# Nanobody substitutions against a DUF6471 domain protein

The surface covered by the nanobody comprised one face of a helix, the loops on either side of it, and the end of a second helix. It belonged to a DUF6471 domain-containing protein from Burkholderiaceae and presented both charged and small hydrophobic side chains.

Target sequence: MENCWAKLASRAARGMLARQDMSYADLAGELAIIGVPESPRAVEAKIIRGTFRFTFFLQALVASRADCPYQWAGSLFAEEPWQARTARVFGAEMAGQPWLSWRMLSSRLEEIGVTVEHDSLRAQLESGSFSMTLFLQCATVCRFESVYRFLDASSLNRAAVAGASAP

Starting nanobody: EVQLVESGGGLVQTGGSLRLSCTASGSISSFYAMGWYRQVPGTQYELVAGITDRGLIRYEDSVKGRFTISRDNAKNTLYLQMNSLKPEDTGMYYCAGFTKSDEDFSWGQGTQVTVSS

Computed backbone of the complex, before any changes:
């Protein structure tokens, strides 16, 4: 069963496409054109399930020509492999919070029901290999304002409260 | 299997124009996206222009306003009109088509464009 974070990831992507008046087939075409070919059916399934990587969300943002948060622009449009760009986008968010250690971030995530060891967390985030749901969880506990163009704060906070209450 | 054949390349002076054609052996309406890509030897391929099935168009920044992508479904042909050509436009130009089948795509043999000073 998909968790509430996967539903939020799906909503972020679907909302972005709706604002650009794009179908899943349109997005698949734009993705293919920029060098990320996936069939329209595969793109739709990935978005509906909501378990896609943050890299895919960024690729979709570029392919759909959606406005990106200003904090991401220097990293997102760099001439680098996608995973490196993804890691740099996350780094741009964390640059405003230099006091946060990986242990502190792991601890904040645990408070909302997300268990991840701090070295594993660092490895995922620094390599750019992390899921959109992990990004949203980090954005919630660190209050990344950039995420609010994609999802409202109340929805993120409700998911965090639900996670903190779960056994 | 749909084959793509590019034509229209050649040698042209700076400021000149060329029109590239990409003719398909089958219906181009079977592609959900098509595009023109270019490569200078020893470099990676870069997008020049792309068009989706619905007609959404994307251009690489350095060619915007100078190049126009279009397609003619009746002739099964994708076009690239290249105006105000510059030496940095020199390269091998490839046509690509992306099919609705998972991971299938067609790639042409390329046509050389050389822009002299």
């Amino acid at each position: 069963m998909e968790n509430c974070w996967a539903k939020l990831a799906s909503r972020a992507a679907r909302g972005m496409l709706a604002r650009q008046d794009m179908s899943y087939a349109d997005l698949a075409g734009e993705l293919a054109i920029i060098g990320v070919p996936e069939s329209p059916r595969a793109v739709e399934a990935k978005i509906i399930r909501g378990t896609f990587r943050f890299t895919f969300f960024l690729q979709a943002l570029v392919a759909s020509r959606a406005d990106c948060p200003y904090q991401w622009a220097g990293s997102l449009f760099a001439e680098e492999p996608w995973q490196a760009r993804t890691a740099r986008v996350f780094g741009a968010e964390m640059a405003g919070q230099p006091w946060l250690s990986w242990r502190m971030l792991s601890s904040r995530l645990e408070e909302i029901g997300v268990t991840v060891e701090h070295d594993s967390l660092r490895a995922q985030l620094e390599s750019g290999s992390f899921s959109m749901t992990l990004f949203l969880q980090c954005a919630t506990v660190c209050r990344f304002e950039s995420v609010y163009r994609f999802l409202d704060a109340s929805s993120l906070n409700r998911a965090a409260v639900a996670g903190a209450s779960a056994p | 299997e749909v084959q793509l054949v590019e034509s229209g390349g050649g040698l042209v002076q700076t400021g000149g124009s060329l029109r590239l054609s990409c003719t398909a052996s089958g219906s181009i309406s079977s592609f959900y996206a098509m595009g023109w890509y270019r490569q200078v030897p020893g470099t990676q391929y870069e997008l020049v222009a792309g068009i989706t099935d619905r007609g959404l168009i994307r251009y690489e920044d350095s060619v915007k306003g100078r190049f126009t992508i279009s397609r003619d479904n009746a002739k099964n042909t994708l076009y690239l009109q290249m105006n105000s050509l510059k030496p940095e436009d020199t390269g091998m130009y490839y046509c690509a088509g992306f099919t609705k089948s998972d991971e299938d795509f067609s790639w042409g043999q390329g046509t050389q464009v050389t822009v002299s000073s």

All structures and binding outcomes here were computed, and none was measured. Residues are numbered sequentially along each chain, not by an antibody scheme. Each mutant was made from and compared with the baseline, the best design up to that point.

## 1. Glycine in place of Arg58

Consider glycine in place of Arg58 in CDR2, which was predicted to worsen binding greatly. The arginine had formed a salt bridge with target Glu30, hydrogen-bonded to the target backbone at Val62 and Ala63, and rested against target Ile34, Ala63 and Arg65, despite the last one's like charge. Glycine has no side chain to do this work, and the mutant had no reliable pose.

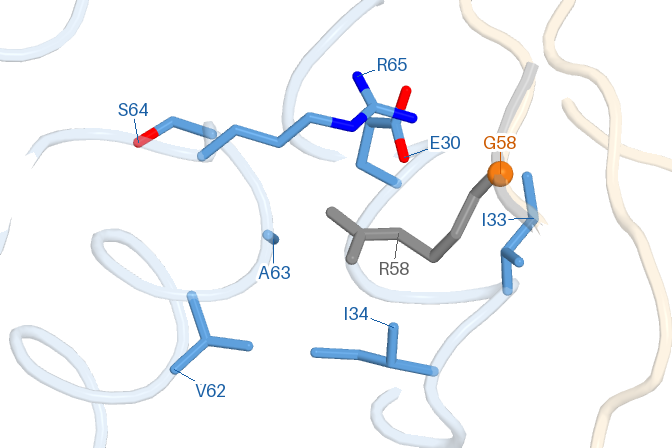
Glycine in place of Arg58, overlaid on the baseline pose near target Glu30, Val62, Ala63 and Arg65, with the old side chain gray, the new residue orange and the target blue. Throughout, dashed lines are the polar contacts of just the one model drawn; some don't hold up in repeat predictions, and the text doesn't count them.

## 2. Valine in place of Tyr32

The reading for valine in place of Tyr32 in CDR1 was a probable large loss in affinity. The tyrosine had lain against target Ala28, Gly29, Ala32 and Pro40 and hydrogen-bonded to the backbone of target Glu38. No dependable complex emerged, perhaps because valine can neither cover these small residues as a ring does nor offer a side-chain hydrogen bond.

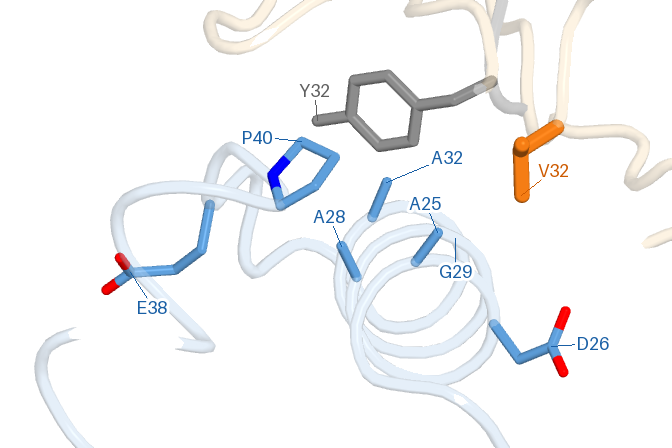
Valine in place of Tyr32, with target Ala28, Gly29, Ala32, Glu38 and Pro40.

## 3. Leucine in place of Ile57

Relative to the baseline, leucine in place of Ile57 in CDR2 was likely detrimental to binding. The isoleucine had hydrogen-bonded to target Arg65 through its backbone, which leucine shares. The contacts therefore did not explain the loss, or why the mutant's pose was uncertain.

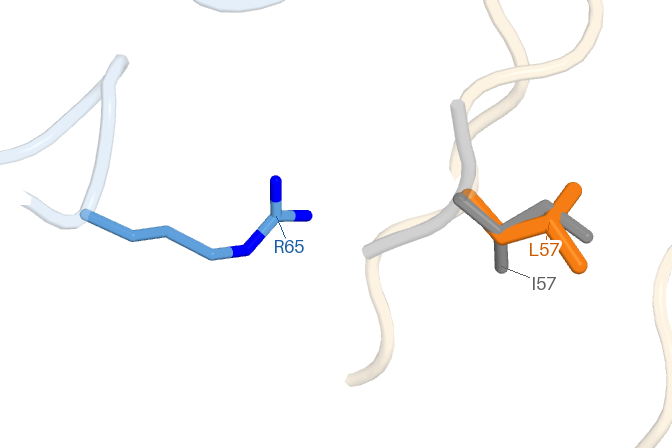
Leucine in place of Ile57, with target Arg65.

## 4. Histidine in place of Thr52

Histidine in place of Thr52 in CDR2 appeared highly detrimental to predicted binding. Threonine had fitted against Gly29 and Glu30 on the target helix. The mutant could not be placed with confidence, suggesting that an imidazole ring was too bulky so near the helix.

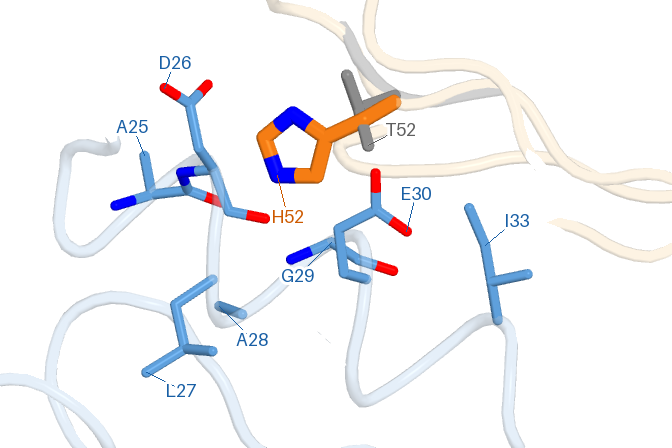
Histidine in place of Thr52, overlaid on the baseline pose near target Gly29 and Glu30.

## 5. Phenylalanine in place of Gly50

With phenylalanine in place of Gly50 in CDR2, contact with the target was expected to weaken sharply. Glycine had only grazed target Ile33. Such light contact need not mean spare room: the ring may have crowded the target or neighboring nanobody side chains, and no trustworthy pose resulted.

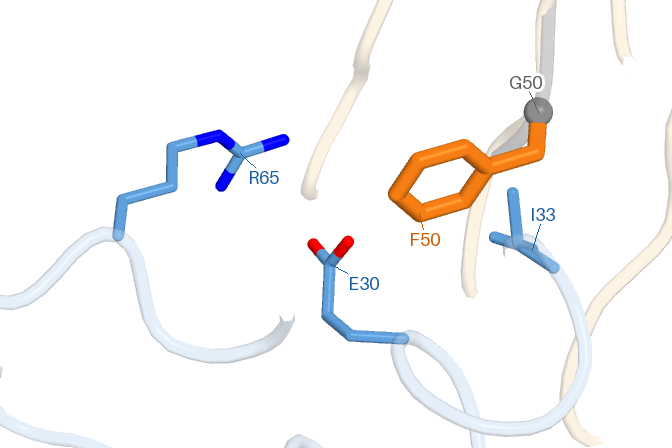
Phenylalanine in place of Gly50, overlaid on the baseline pose near target Glu30, Ile33 and Arg65.

## 6. Tryptophan in place of Arg58

Tryptophan in place of Arg58 probably impaired binding severely, according to the prediction. It supplied bulk, but no charge to pair with target Glu30 and no flexible reach toward the target backbone at Val62 and Ala63. As with glycine, the pose was unresolved, so size alone seemed insufficient here.

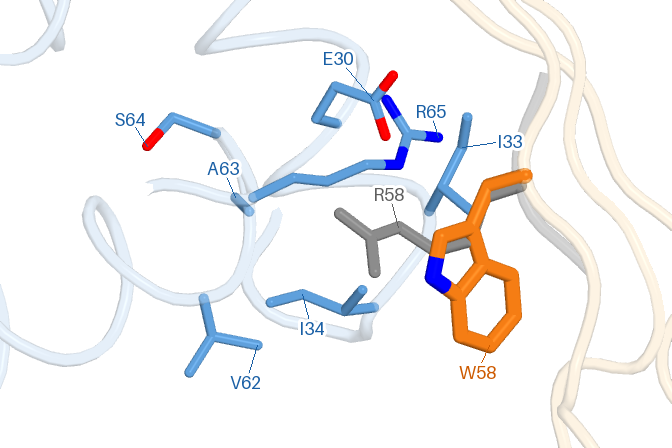
Tryptophan in place of Arg58, overlaid on the baseline pose near target Glu30, Ile34, Val62 and Ala63.

## 7. Serine in place of Asp102

Consider serine in place of Asp102 in CDR3, which was predicted to improve binding. Aspartate had hydrogen-bonded to target Ser39, whereas serine made no persistent contact with the target. The contacts did not account for the gain, although removing a negative charge from the vicinity of target Glu38 may have helped. This mutant became the baseline.

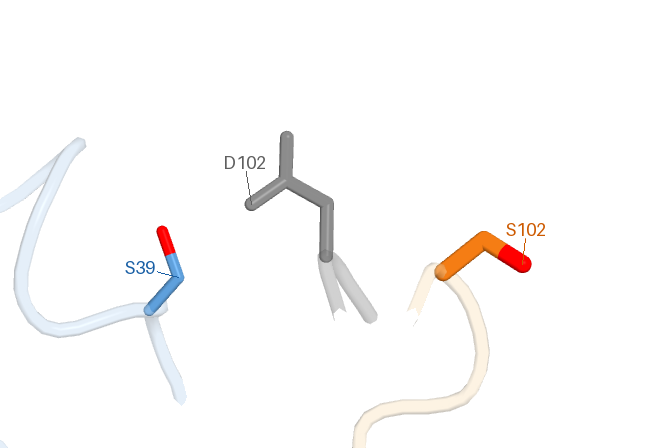
Serine in place of Asp102, with target Ser39.

## 8. Glycine in place of Arg58, with Ser102 present

For glycine in place of Arg58 on the new baseline, the reading was a probable steep loss in affinity. Arginine had still held its salt bridge to target Glu30 and its hydrogen bonds to the target backbone. Without it the pose was again unreliable, and Ser102 evidently did not compensate.

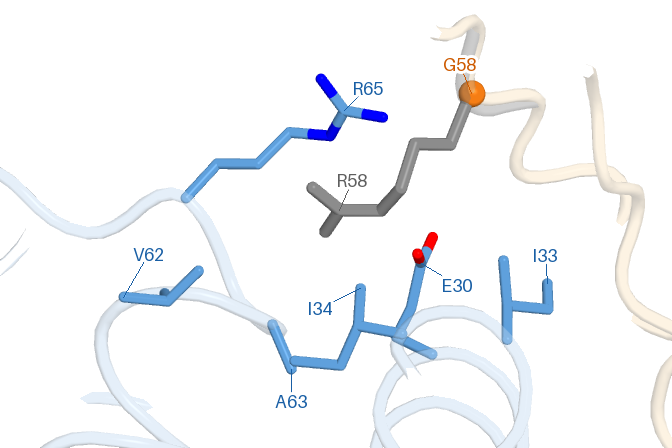
Glycine in place of Arg58, overlaid on the baseline pose near target Glu30, Val62, Ala63 and Arg65.

## 9. Phenylalanine in place of Lys100

Phenylalanine in place of Lys100 in CDR3 was likely to be far poorer at binding than the baseline. The lysine had made no lasting target contact, so no lost interaction explained the mutant's lack of a credible pose. A change in loop shape or overall charge was possible but unproven.

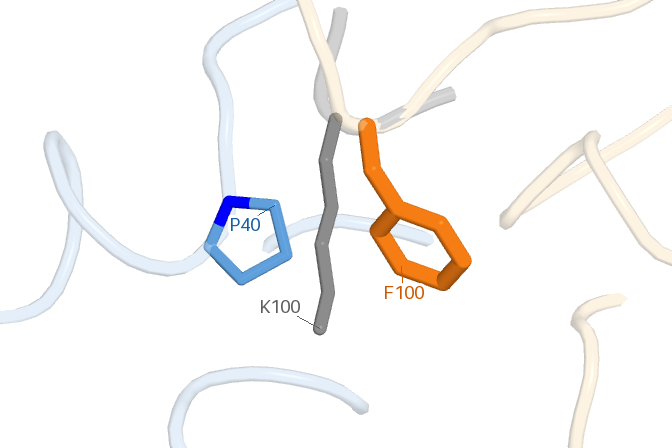
Phenylalanine in place of Lys100, with target Pro40.

## 10. Lysine in place of Arg54

Lysine in place of Arg54 in CDR2 appeared inconsequential for predicted binding. Arginine had formed salt bridges with target Asp21 and Asp26 and a hydrogen bond to the Asp21 backbone. Lysine gave up Asp21 but still lay against Asp26 and paired with its charge, which seemed to be enough. The baseline kept Arg54.

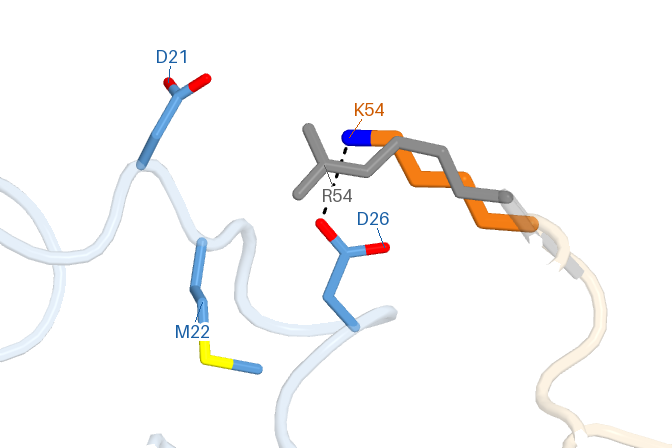
Lysine in place of Arg54, with target Asp21, Met22 and Asp26.

## 11. Isoleucine in place of Leu56

With isoleucine in place of Leu56 in CDR2, contact with the target was expected to weaken. Both side chains rested against target Asp26, so the contacts left the difference unexplained. Isoleucine branches nearer the backbone and may have suited the loop less well.

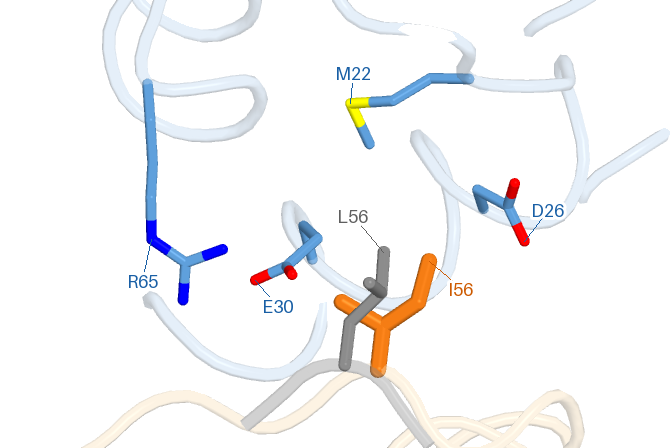
Isoleucine in place of Leu56, with target Met22, Asp26, Glu30 and Arg65.

## 12. Isoleucine in place of Phe98

Isoleucine in place of Phe98 in CDR3 probably impaired binding greatly, as modelled. The phenyl ring had covered target Ala32, and the mutant yielded no convincing pose. A shorter, branched side chain may have been unable to reach or cover so small a partner.

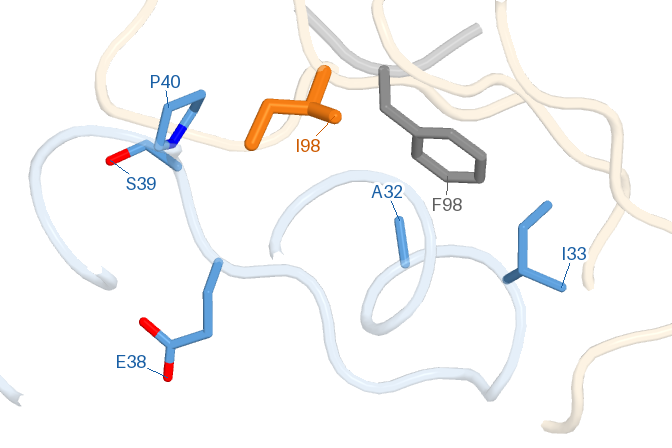
Isoleucine in place of Phe98, with target Ala32, Ile33 and Pro40.

## 13. Leucine in place of Phe98

Consider leucine in place of Phe98, which was predicted to worsen binding markedly. Leucine branches at the same carbon as phenylalanine, yet it too left the pose undetermined. Together, the two aliphatic mutants suggested that the ring's size or flatness mattered beside target Ala32, beyond hydrophobicity alone.

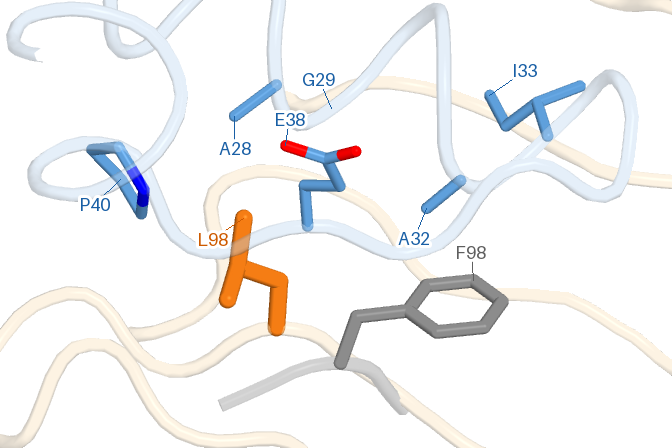
Leucine in place of Phe98, with target Gly29, Ala32, Ile33 and Pro40.

## 14. Arginine in place of Leu56

The reading for arginine in place of Leu56 was a probable large gain in affinity. Leucine had touched only target Asp26, while arginine lay along target Met22, Asp26 and Glu30 and formed a salt bridge with Glu30. Nearby, nanobody Arg54 gained contact with target Ala25, and nanobody Thr52 lost contact with Glu30.

A long, positive side chain seemed to suit this acidic patch better than either leucine or isoleucine, even with the like charge of target Arg65 close by. This mutant, carrying Arg56 and Ser102, became the baseline.

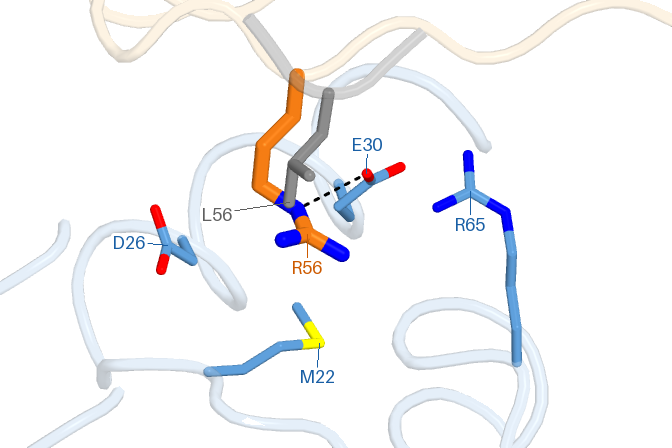
Arginine in place of Leu56, with target Met22, Asp26, Glu30 and Arg65.

## 15. Lysine in place of Arg54, with Arg56 present

Relative to this baseline, lysine in place of Arg54 was likely detrimental to binding. Arginine had lain against target Ala25 and Asp26, with a salt bridge to the latter, but lysine merely brushed target Ser23 and Asp26. Nanobody Thr52 regained contact with target Glu30, while nanobody Arg58 lost contact with target Ala63.

The same substitution had been neutral in mutant 10, where lysine kept the salt bridge. The pairing with Asp26 thus seemed to be what mattered, and whether lysine could maintain it apparently depended on its neighbors.

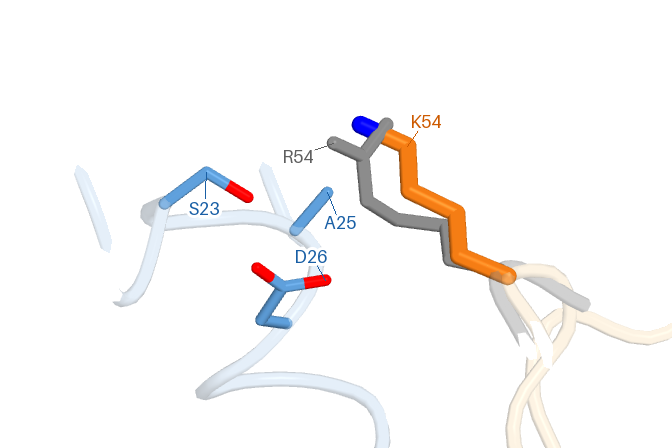
Lysine in place of Arg54, with target Ser23, Ala25 and Asp26.

## 16. Proline in place of Arg54

Proline in place of Arg54 appeared strongly detrimental to predicted binding, and the mutant had no well-defined pose. Proline cannot form the salt bridge with target Asp26, and its ring restricts the backbone, so it may also have distorted CDR2.

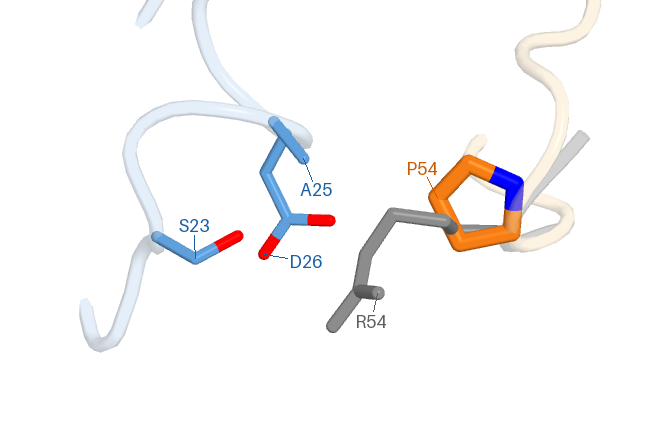
Proline in place of Arg54, overlaid on the baseline pose near target Ser23, Ala25 and Asp26.

## 17. Valine in place of Arg58

With valine in place of Arg58, contact with the target was expected to weaken greatly. The arginine now also touched target Ile33, besides keeping its salt bridge and backbone hydrogen bonds. Short, uncharged valine could supply neither polar interaction, and no secure pose was found, even with nanobody Arg56 available to pair with target Glu30.

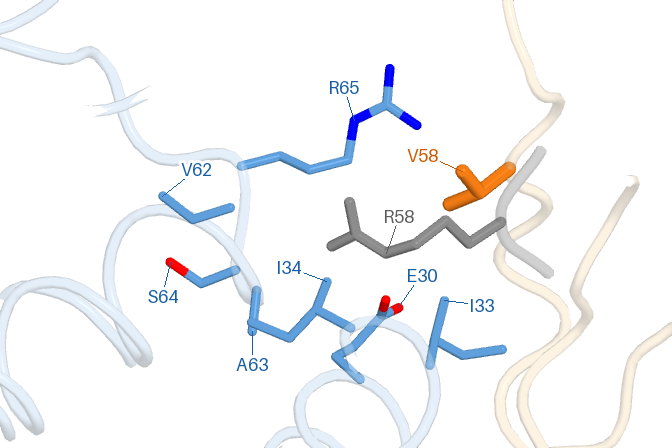
Valine in place of Arg58, overlaid on the baseline pose near target Glu30, Ile33, Val62 and Ala63.

## The final design and the target's preferences

The best design was mutant 14, with serine in place of Asp102 and arginine in place of Leu56. It was predicted to bind far better than the starting nanobody, through a confidently modelled interface.

Final nanobody: EVQLVESGGGLVQTGGSLRLSCTASGSISSFYAMGWYRQVPGTQYELVAGITDRGRIRYEDSVKGRFTISRDNAKNTLYLQMNSLKPEDTGMYYCAGFTKSSEDFSWGQGTQVTVSS

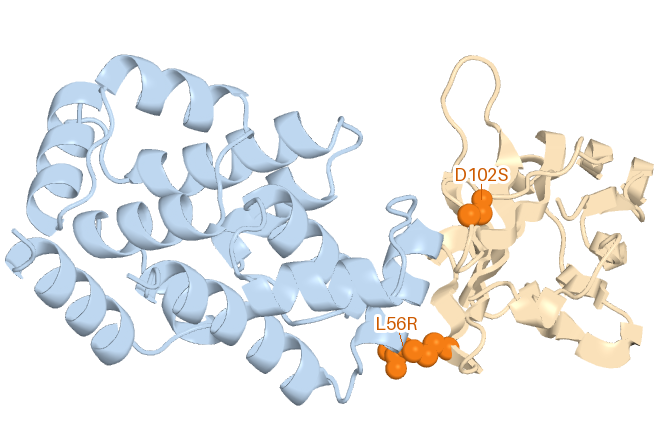
The final complex, with the target pale blue, the nanobody pale orange, and Arg56 and Ser102 as orange spheres.

Above all, the predictions favored long, positive side chains in CDR2 facing the acidic residues of the target helix. Nanobody Arg54 paired with target Asp26, and Arg56 and Arg58 with target Glu30. Arg58 also bonded to the target backbone at Val62 and Ala63, and none of glycine, tryptophan or valine could replace it. Lysine served at position 54 only when it kept the salt bridge.

Over the small target residues around Ala32, the predictions favored aromatic rings at nanobody positions 32 and 98. Close to the helix they favored compact Gly50 and Thr52, and they preferred isoleucine at 57 and serine at 102 for less clear reasons. Nanobody Ala33, Tyr37 and Leu47 contacted target Ile33 but were never varied.

The changes to avoid, by these predictions, were removing the positive charge at 54 or 58, trading either aromatic ring for a smaller aliphatic side chain, adding rings at 50 or 52, and placing phenylalanine at 100.